Researcher: How can a binder cover a helical surface where hydrophobic side chains lie among charged and polar ones, without leaving buried polar groups short of partners? That is the problem posed by this site on Aste57867_9204, a protein from Oomycota.

The target sequence is: MTSATTRTQVLSLYRQIYRVAGHMPSKDRKDFVRRRLRSEYEKYRHESNHERLEFLIKVADTQLDTLQIQTQHFSSVFSNPDYHRV

The starting minibinder, 72 residues long, is: SEQLILEIVGKKNGYTPELLTEVIEIVAMKARKFNLSESQLEELTRMIFVNQMFMSFDDALLMFQFIKKRLQ

In silico complex, binder last:
């Protein structure tokens, strides 16, 4: 079992990333990002190795910063990005 | 060159080369901050560029090479 502090930190970061992903300008991109993040969280929720959990916190921290940059760039560059295919 | 590759990869994935450069630099900064091993950096790169940004594994490997270049 992970420590209460580490588990709380993982859950907090996951919620923040999930929230930021909701700012993606395309519903398809938003849904894919959230699905991938949910899938990654489900893989790791039973993780008991402390060093692995510390790495996953670093991953989540990085995802938060890069995802924020993504949403900013999409908001400034695209009024209507191509979000469907033939 | 790196710039040409970023333009091609960006166009293919719906990103500007400026966005890709910013993300590459953030990941490199985090790798230094966290003192990541090469294997940890590779996994981080996949989680950002494949899982989050929907790029192919091949394109993510190119991003990984660019990140490693910043860390030399």
């Amino acid at each position: 079992m992970t420590s209460a502090t580490t588990r709380t930190q993982v859950l907090s970061l996951y919620r923040q990333i999930y929230r930021v992903a909701g700012h993606m300008p395309s519903k398809d991109r938003k849904d894919f990002v959230r699905r991938r993040l949910r899938s990654e969280y489900e893989k790791y929720r039973h993780e008991s190795n402390h060093e692995r959990l510390e790495f996953l916190i670093k991953v989540a921290d990085t995802q938060l910063d890069t995802l924020q940059i993504q949403t900013q760039h999409f908001s400034s560059v695209f009024s209507n990005p191509d979000y469907h295919r033939v | 060159s790196e710039q040409l590759i970023l333009e091609i990869v960006g166009k293919k994935n719906g990103y500007t080369p400026e966005l890709l450069t910013e993300v590459i630099e953030i990941v490199a900064m985090k790798a230094r901050k966290f003192n990541l091993s090469e294997s940890q950096l590779e996994e981080l790169t996949r989680m950002i560029f494949v899982n989050q940004m929907f790029m192919s594994f091949d394109d993510a490997l190119l991003m990984f090479q660019f990140i490693k270049k910043r860390l030399q």

Modeller: All structures and outcomes here are computed, and none is confirmed by experiment. Each round mutates the binder's parent sequence, meaning the best design so far, and is compared with it. Mutations come in groups, so their individual roles are inferences.

Researcher: What do T16S, L44Q and N51T do?

Modeller: The modelled interaction stays about the same, and the parent sequence stands. In binder helix 3, Gln44 keeps leucine's contacts with target Val59 and Thr62 and adds a hydrogen bond to the latter. Thr51 rests against target Arg36 and Glu40, bonding only to the arginine where asparagine bonds to both. Loop position 16 grazes target His73 either way.

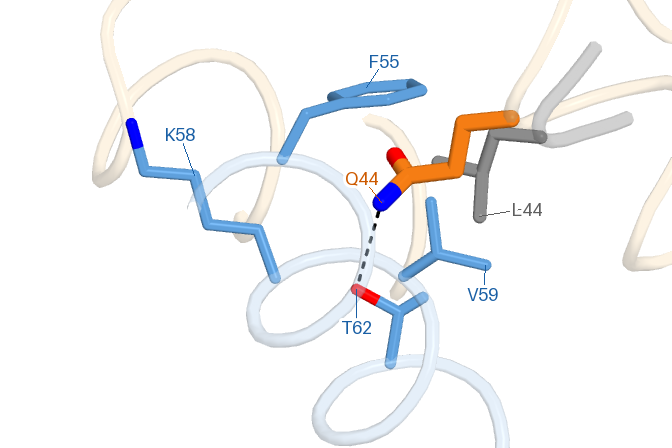
L44Q beside target Val59 and Thr62, with the old side chain gray, the new one orange and target residues blue. Only one of the repeated predictions is pictured each time, with dashes for its possible hydrogen bonds; the text counts only contacts that most of the models share.

Researcher: How about E18K, E43S and N51S?

Modeller: Predicted binding is essentially unchanged, so none is kept. Ser43 in helix 3 gives up a salt bridge to target Arg52 but still meets target Phe55, suggesting that this charge pair is dispensable. Ser51 bonds to target Arg36 through its backbone, and position 18 in helix 2 loses only a marginal contact.

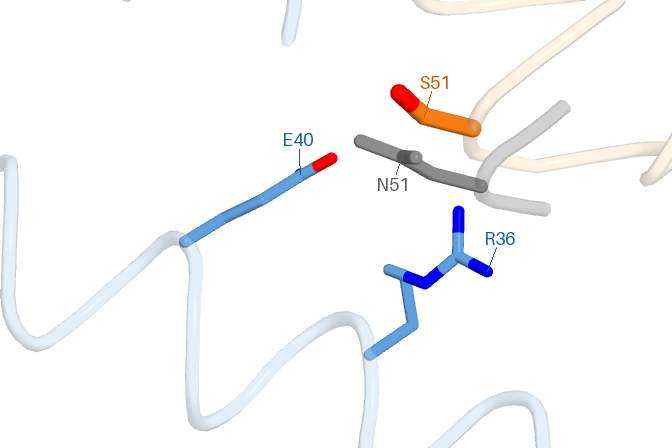
N51S near target Arg36 and Glu40.

Researcher: And E22N, M47T and I48Y?

Modeller: These are predicted to weaken binding and are dropped. Asn22 in helix 2 loses target Ile69 and His73. In helix 3, the short Thr47 hardly reaches target Glu40 and Val59, which methionine covers. Tyr48 bonds to target Gln70, while binder Gln52 loses its bonds to target Thr66 and Gln70, so the bulky ring may displace a useful neighbour.

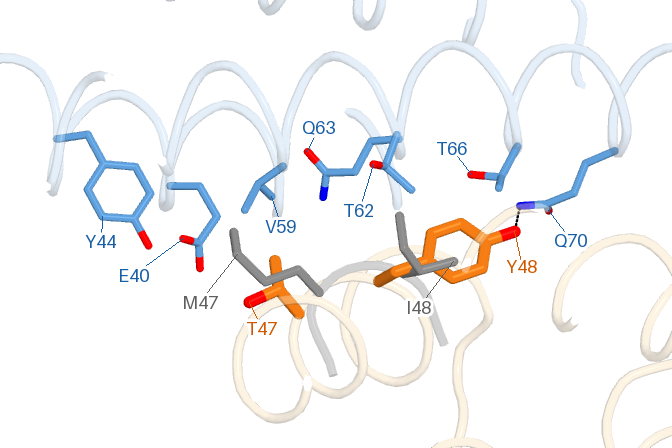
I48Y and M47T among target Glu40, Val59, Thr66 and Gln70.

Researcher: What happens with Y15W and L36E?

Modeller: The modelled interaction holds level, leaving the parent sequence in place. Both positions lie in binder loops. Trp15 trades tyrosine's contact with target Arg29 for target Gln70 and His73, while staying against target Phe74. Glu36 adds a salt bridge to target Lys58, perhaps worth little because water competes for both charges.

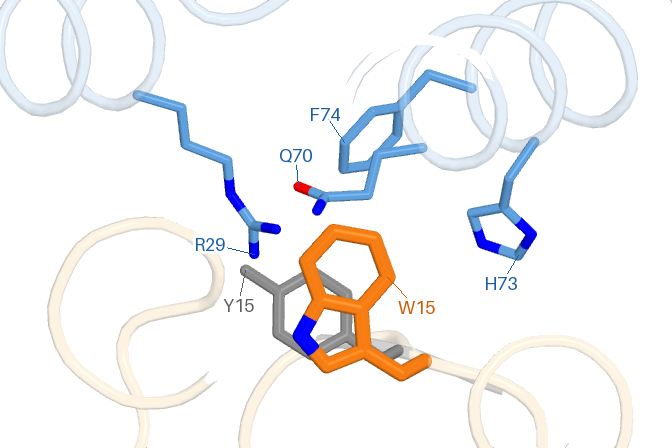
Y15W with target Arg29, Gln70, His73 and Phe74.

Researcher: What about E22Y with N51E?

Modeller: They make no appreciable difference to predicted binding and are set aside. Tyr22 stays on target Ile69 but lacks glutamate's hydrogen bond to target His73. Glu51 replaces asparagine's hydrogen bonds with a salt bridge to target Arg36, possibly an even exchange.

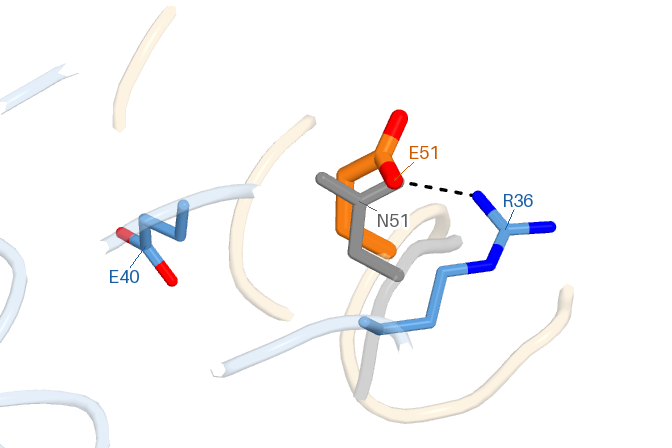
N51E facing target Arg36 and Glu40.

Researcher: How do F34S, M47L and Q52N fare?

Modeller: Modelled binding is much as before, so the parent sequence remains. Ser34 in helix 2 still touches target Lys58 without the ring, and Leu47 preserves methionine's contacts with target Glu40 and Val59. The shorter Asn52 bonds to target Gln63 instead of target Thr66 and Gln70, so its amide still finds a partner.

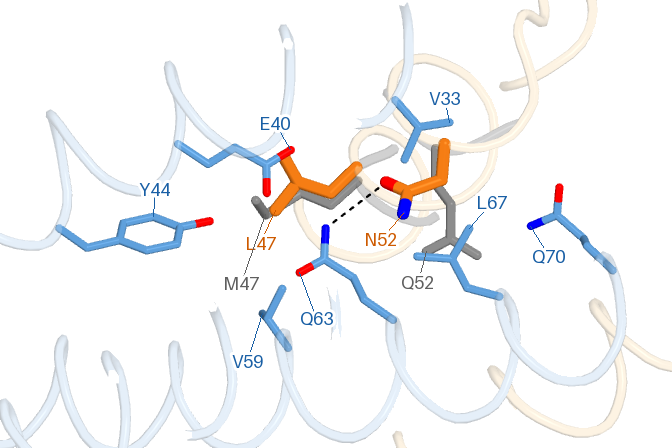
Q52N and M47L near target Glu40, Val59, Gln63 and Gln70.

Researcher: What comes of L44A, I48V and N51W?

Modeller: The modelled interaction gets stronger, and all three enter the parent sequence. Trp51 lays a broad ring against target Arg36 and Glu40 in place of asparagine's hydrogen bonds. Ala44 leaves target Val59 and Thr62 for target Phe55, and Val48 retains only target Thr66. Binder Met47 and Gln52 gain hydrogen bonds with target Gln63. Smaller side chains may let helix 3 settle closer, though their share cannot be separated from the ring's.

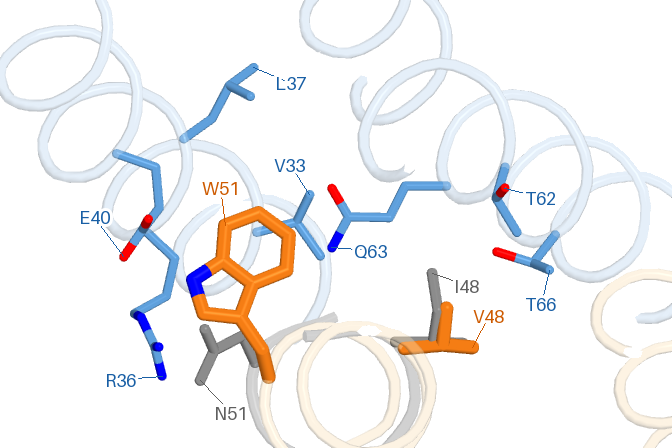
N51W and I48V with target Arg36, Glu40, Gln63 and Thr66.

Researcher: And F34W, L36M and Q52V?

Modeller: Together they are predicted to weaken binding, so they are not carried forward. Val52 still touches target Gln63 and Leu67 and has a backbone bond to target Gln70, but it cannot reproduce glutamine's hydrogen-bond network. That is a plausible cost, since Trp34 and Met36 keep their predecessors' partners. Binder Ile26 and Lys30 also lose some packing.

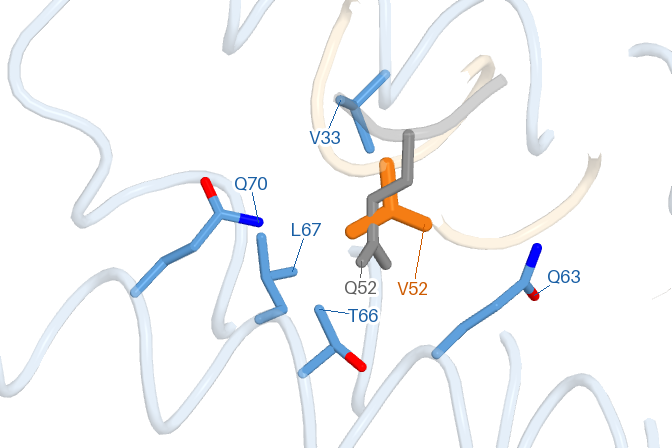
Q52V amid target Gln63, Thr66, Leu67 and Gln70.

Researcher: What is the effect of F34I and F54Y?

Modeller: The modelled interaction gets weaker, and both are discarded. Ile34 keeps target Lys58 but loses target Asp61, while loop residue 54 meets target Phe32 with either ring. Binder Ile26 slips from target Asp65 and Ile69, hinting that helix 2 sits less snugly. Since serine is tolerated at 34 in an earlier round, losing the ring is not a sufficient explanation.

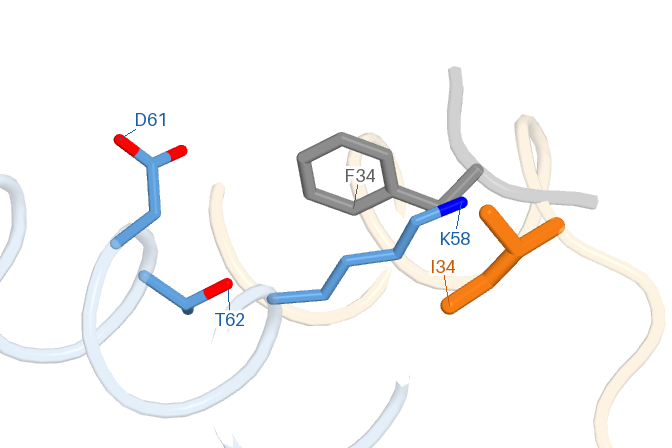
F34I beside target Lys58, Asp61 and Thr62.

Researcher: How about Y15F and F54G?

Modeller: This pair is predicted to strengthen binding and joins the parent sequence. Phe15 keeps the ring against target Arg29 and Phe74, without tyrosine's hydrogen bond. Gly54 nearly abandons target Phe32. These contacts do not explain the gain, although glycine's flexibility might relieve strain in the loop.

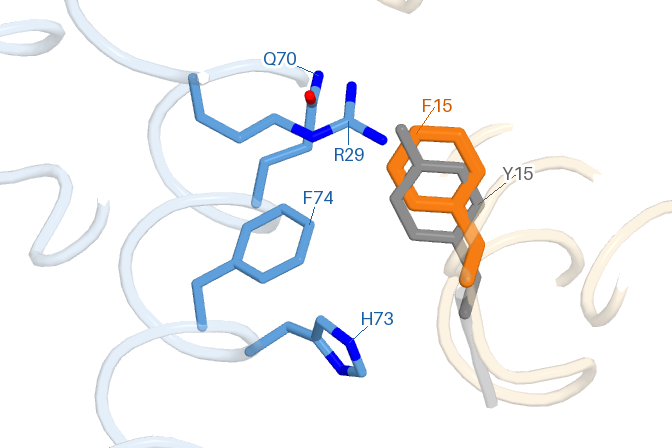
Y15F near target Arg29 and Phe74.

Researcher: What do E22V, F34Y and Q40L give?

Modeller: Computed binding hardly moves, and the parent sequence is retained. Val22 still rests on target Ile69, and Leu40 in helix 3 on target Phe55, so extra hydrophobicity finds no new partner. Tyr34 adds a hydrogen bond to target Asp61 without evident benefit.

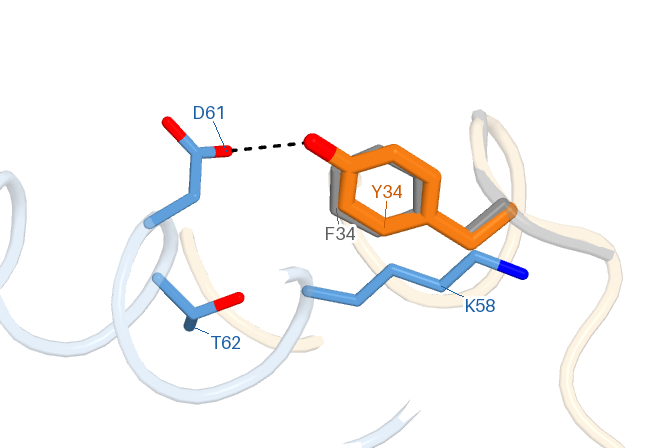
F34Y next to target Lys58 and Asp61.

Researcher: And W51K with M53R?

Modeller: Weaker binding is predicted, so neither stays. Lys51 gives up tryptophan's packing and brings a positive charge near target Lys43, where repulsion is likely. Arg53 in helix 3 bonds to target Thr66 and Gln70, whereas methionine simply leans on the latter. Those bonds apparently fail to compensate, and binder Phe15 also leaves target Arg29 and Phe74.

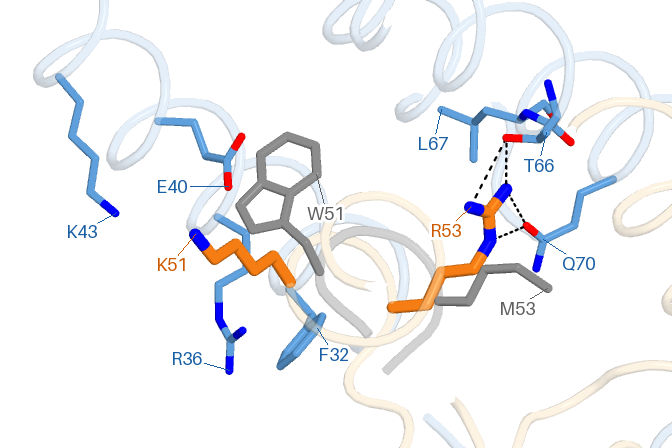
W51K and M53R with target Arg36, Lys43, Thr66 and Gln70.

Researcher: What happens with F15L and T16E?

Modeller: They weaken the modelled interaction and are left behind. Leu15 reaches target Phe74 but loses target Arg29, perhaps because a flat ring suits arginine better than an aliphatic chain does. Glu16 touches target His73 as threonine does. Farther away, binder Gln52 loses its hold on target Gln63.

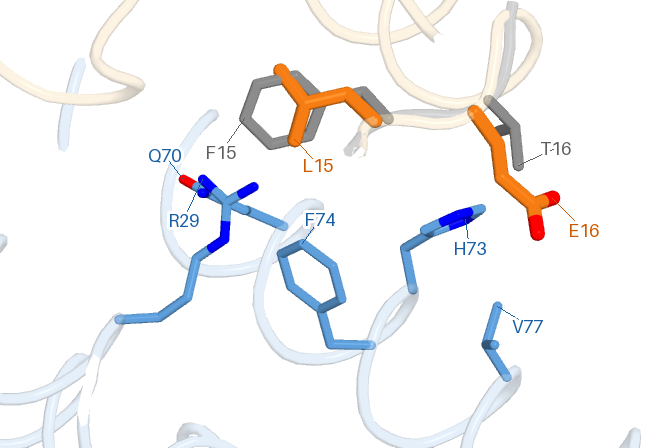
F15L and T16E near target Arg29, His73 and Phe74.

Researcher: How do L19V, M47V and M53L turn out?

Modeller: The modelled interaction gets much weaker, so the parent sequence stands. Leu19 in helix 2 spans target Ile69, Gln70 and His73, but the shorter valine reaches only the histidine. Val47 still touches target Val59 and Gln63 but loses the backbone bond to the glutamine, while Leu53 stays on target Gln70. Binder Asn13 and Phe15 both release target Arg29, suggesting that the shortened side chains alter how the binder sits.

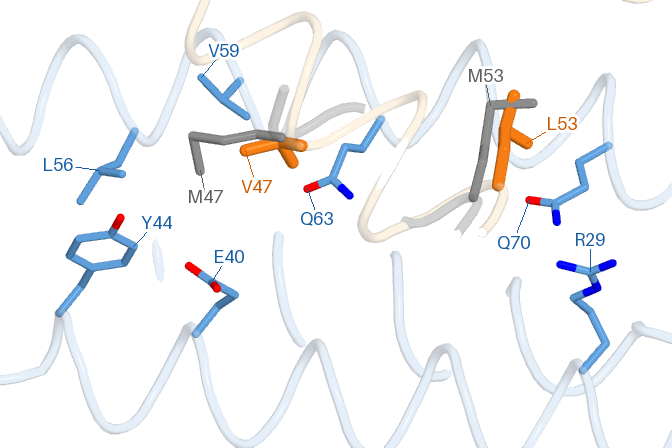
M47V and M53L among target Val59, Gln63 and Gln70.

Researcher: What about N13W and W51Y?

Modeller: Predicted binding strengthens, and both pass into the parent sequence. Trp13 in helix 1 keeps asparagine's backbone bond to target Arg29, and binder Gly14 adds another. Tyr51 stays on target Arg36 and releases target Glu40, which binder Met47 now covers. The tryptophan side chain has no evident contact, so any contribution from it may be indirect.

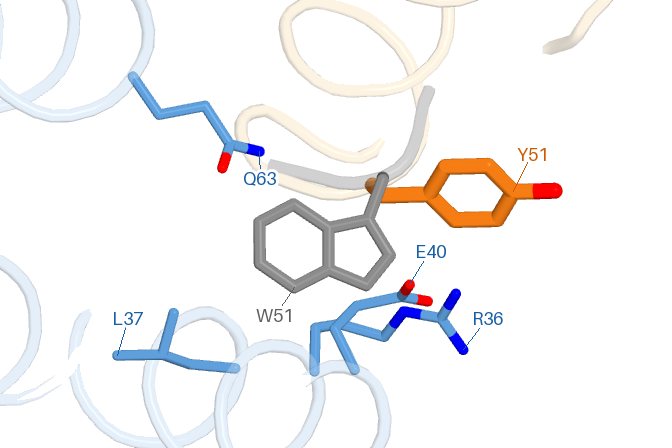
W51Y beside target Arg36 and Glu40.

Researcher: And F15Q with Q52M?

Modeller: They are predicted to weaken binding and are not adopted. Gln15 only brushes target Arg29 and Phe74, against which phenylalanine fits closely. Met52 keeps target Gln63 and Leu67 and reaches target Val33, but forfeits all of glutamine's hydrogen bonds. Either loss could account for the decline.

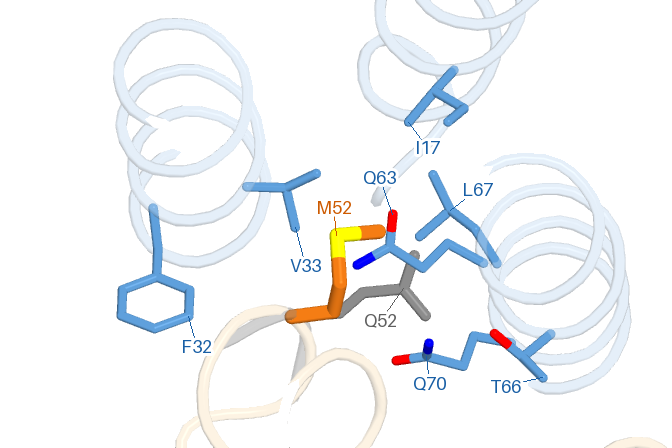
Q52M with target Val33, Gln63, Thr66, Leu67 and Gln70.

Researcher: Which design ranks highest overall?

Modeller: The one carrying N13W, Y15F, L44A, I48V, N51Y and F54G, whose modelled interaction is far stronger than the starting design's. Its interface is predicted with confidence.

Its sequence is: SEQLILEIVGKKWGFTPELLTEVIEIVAMKARKFNLSESQLEEATRMVFVYQMGMSFDDALLMFQFIKKRLQ

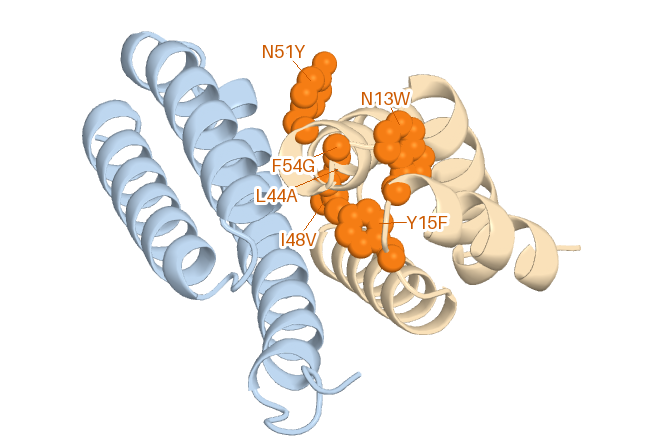
The whole final complex, with the target pale blue, the binder pale orange and side chains that differ from the start as orange spheres.

Researcher: So what does this target want from a binder?

Modeller: The predictions favor aromatic rings beside its arginines: binder position 15 against target Arg29 and Phe74, and position 51 against target Arg36. They favor hydrophobic side chains with enough reach, namely leucine at 19 by target Ile69 and His73, and methionine or leucine at 47 over target Val59. Position 52 appears to want an amide, with glutamine bonding to target Gln63, Thr66 and Gln70. Small residues at 44, 48 and 54 accompany the gains. Binder Val23 and Ile26 cover target Thr66, and binder Lys30 pairs with target Asp61 and Asp65, though no round varies them.

Allowing for the grouped mutations, the predictions argue against nonaromatic residues at 15, short branched ones at 19 and 47, a bulky ring at 48, positive charge at 51 and hydrophobic replacements at 52. They favor preserving the overall fit over simply adding a salt bridge or hydrogen bond.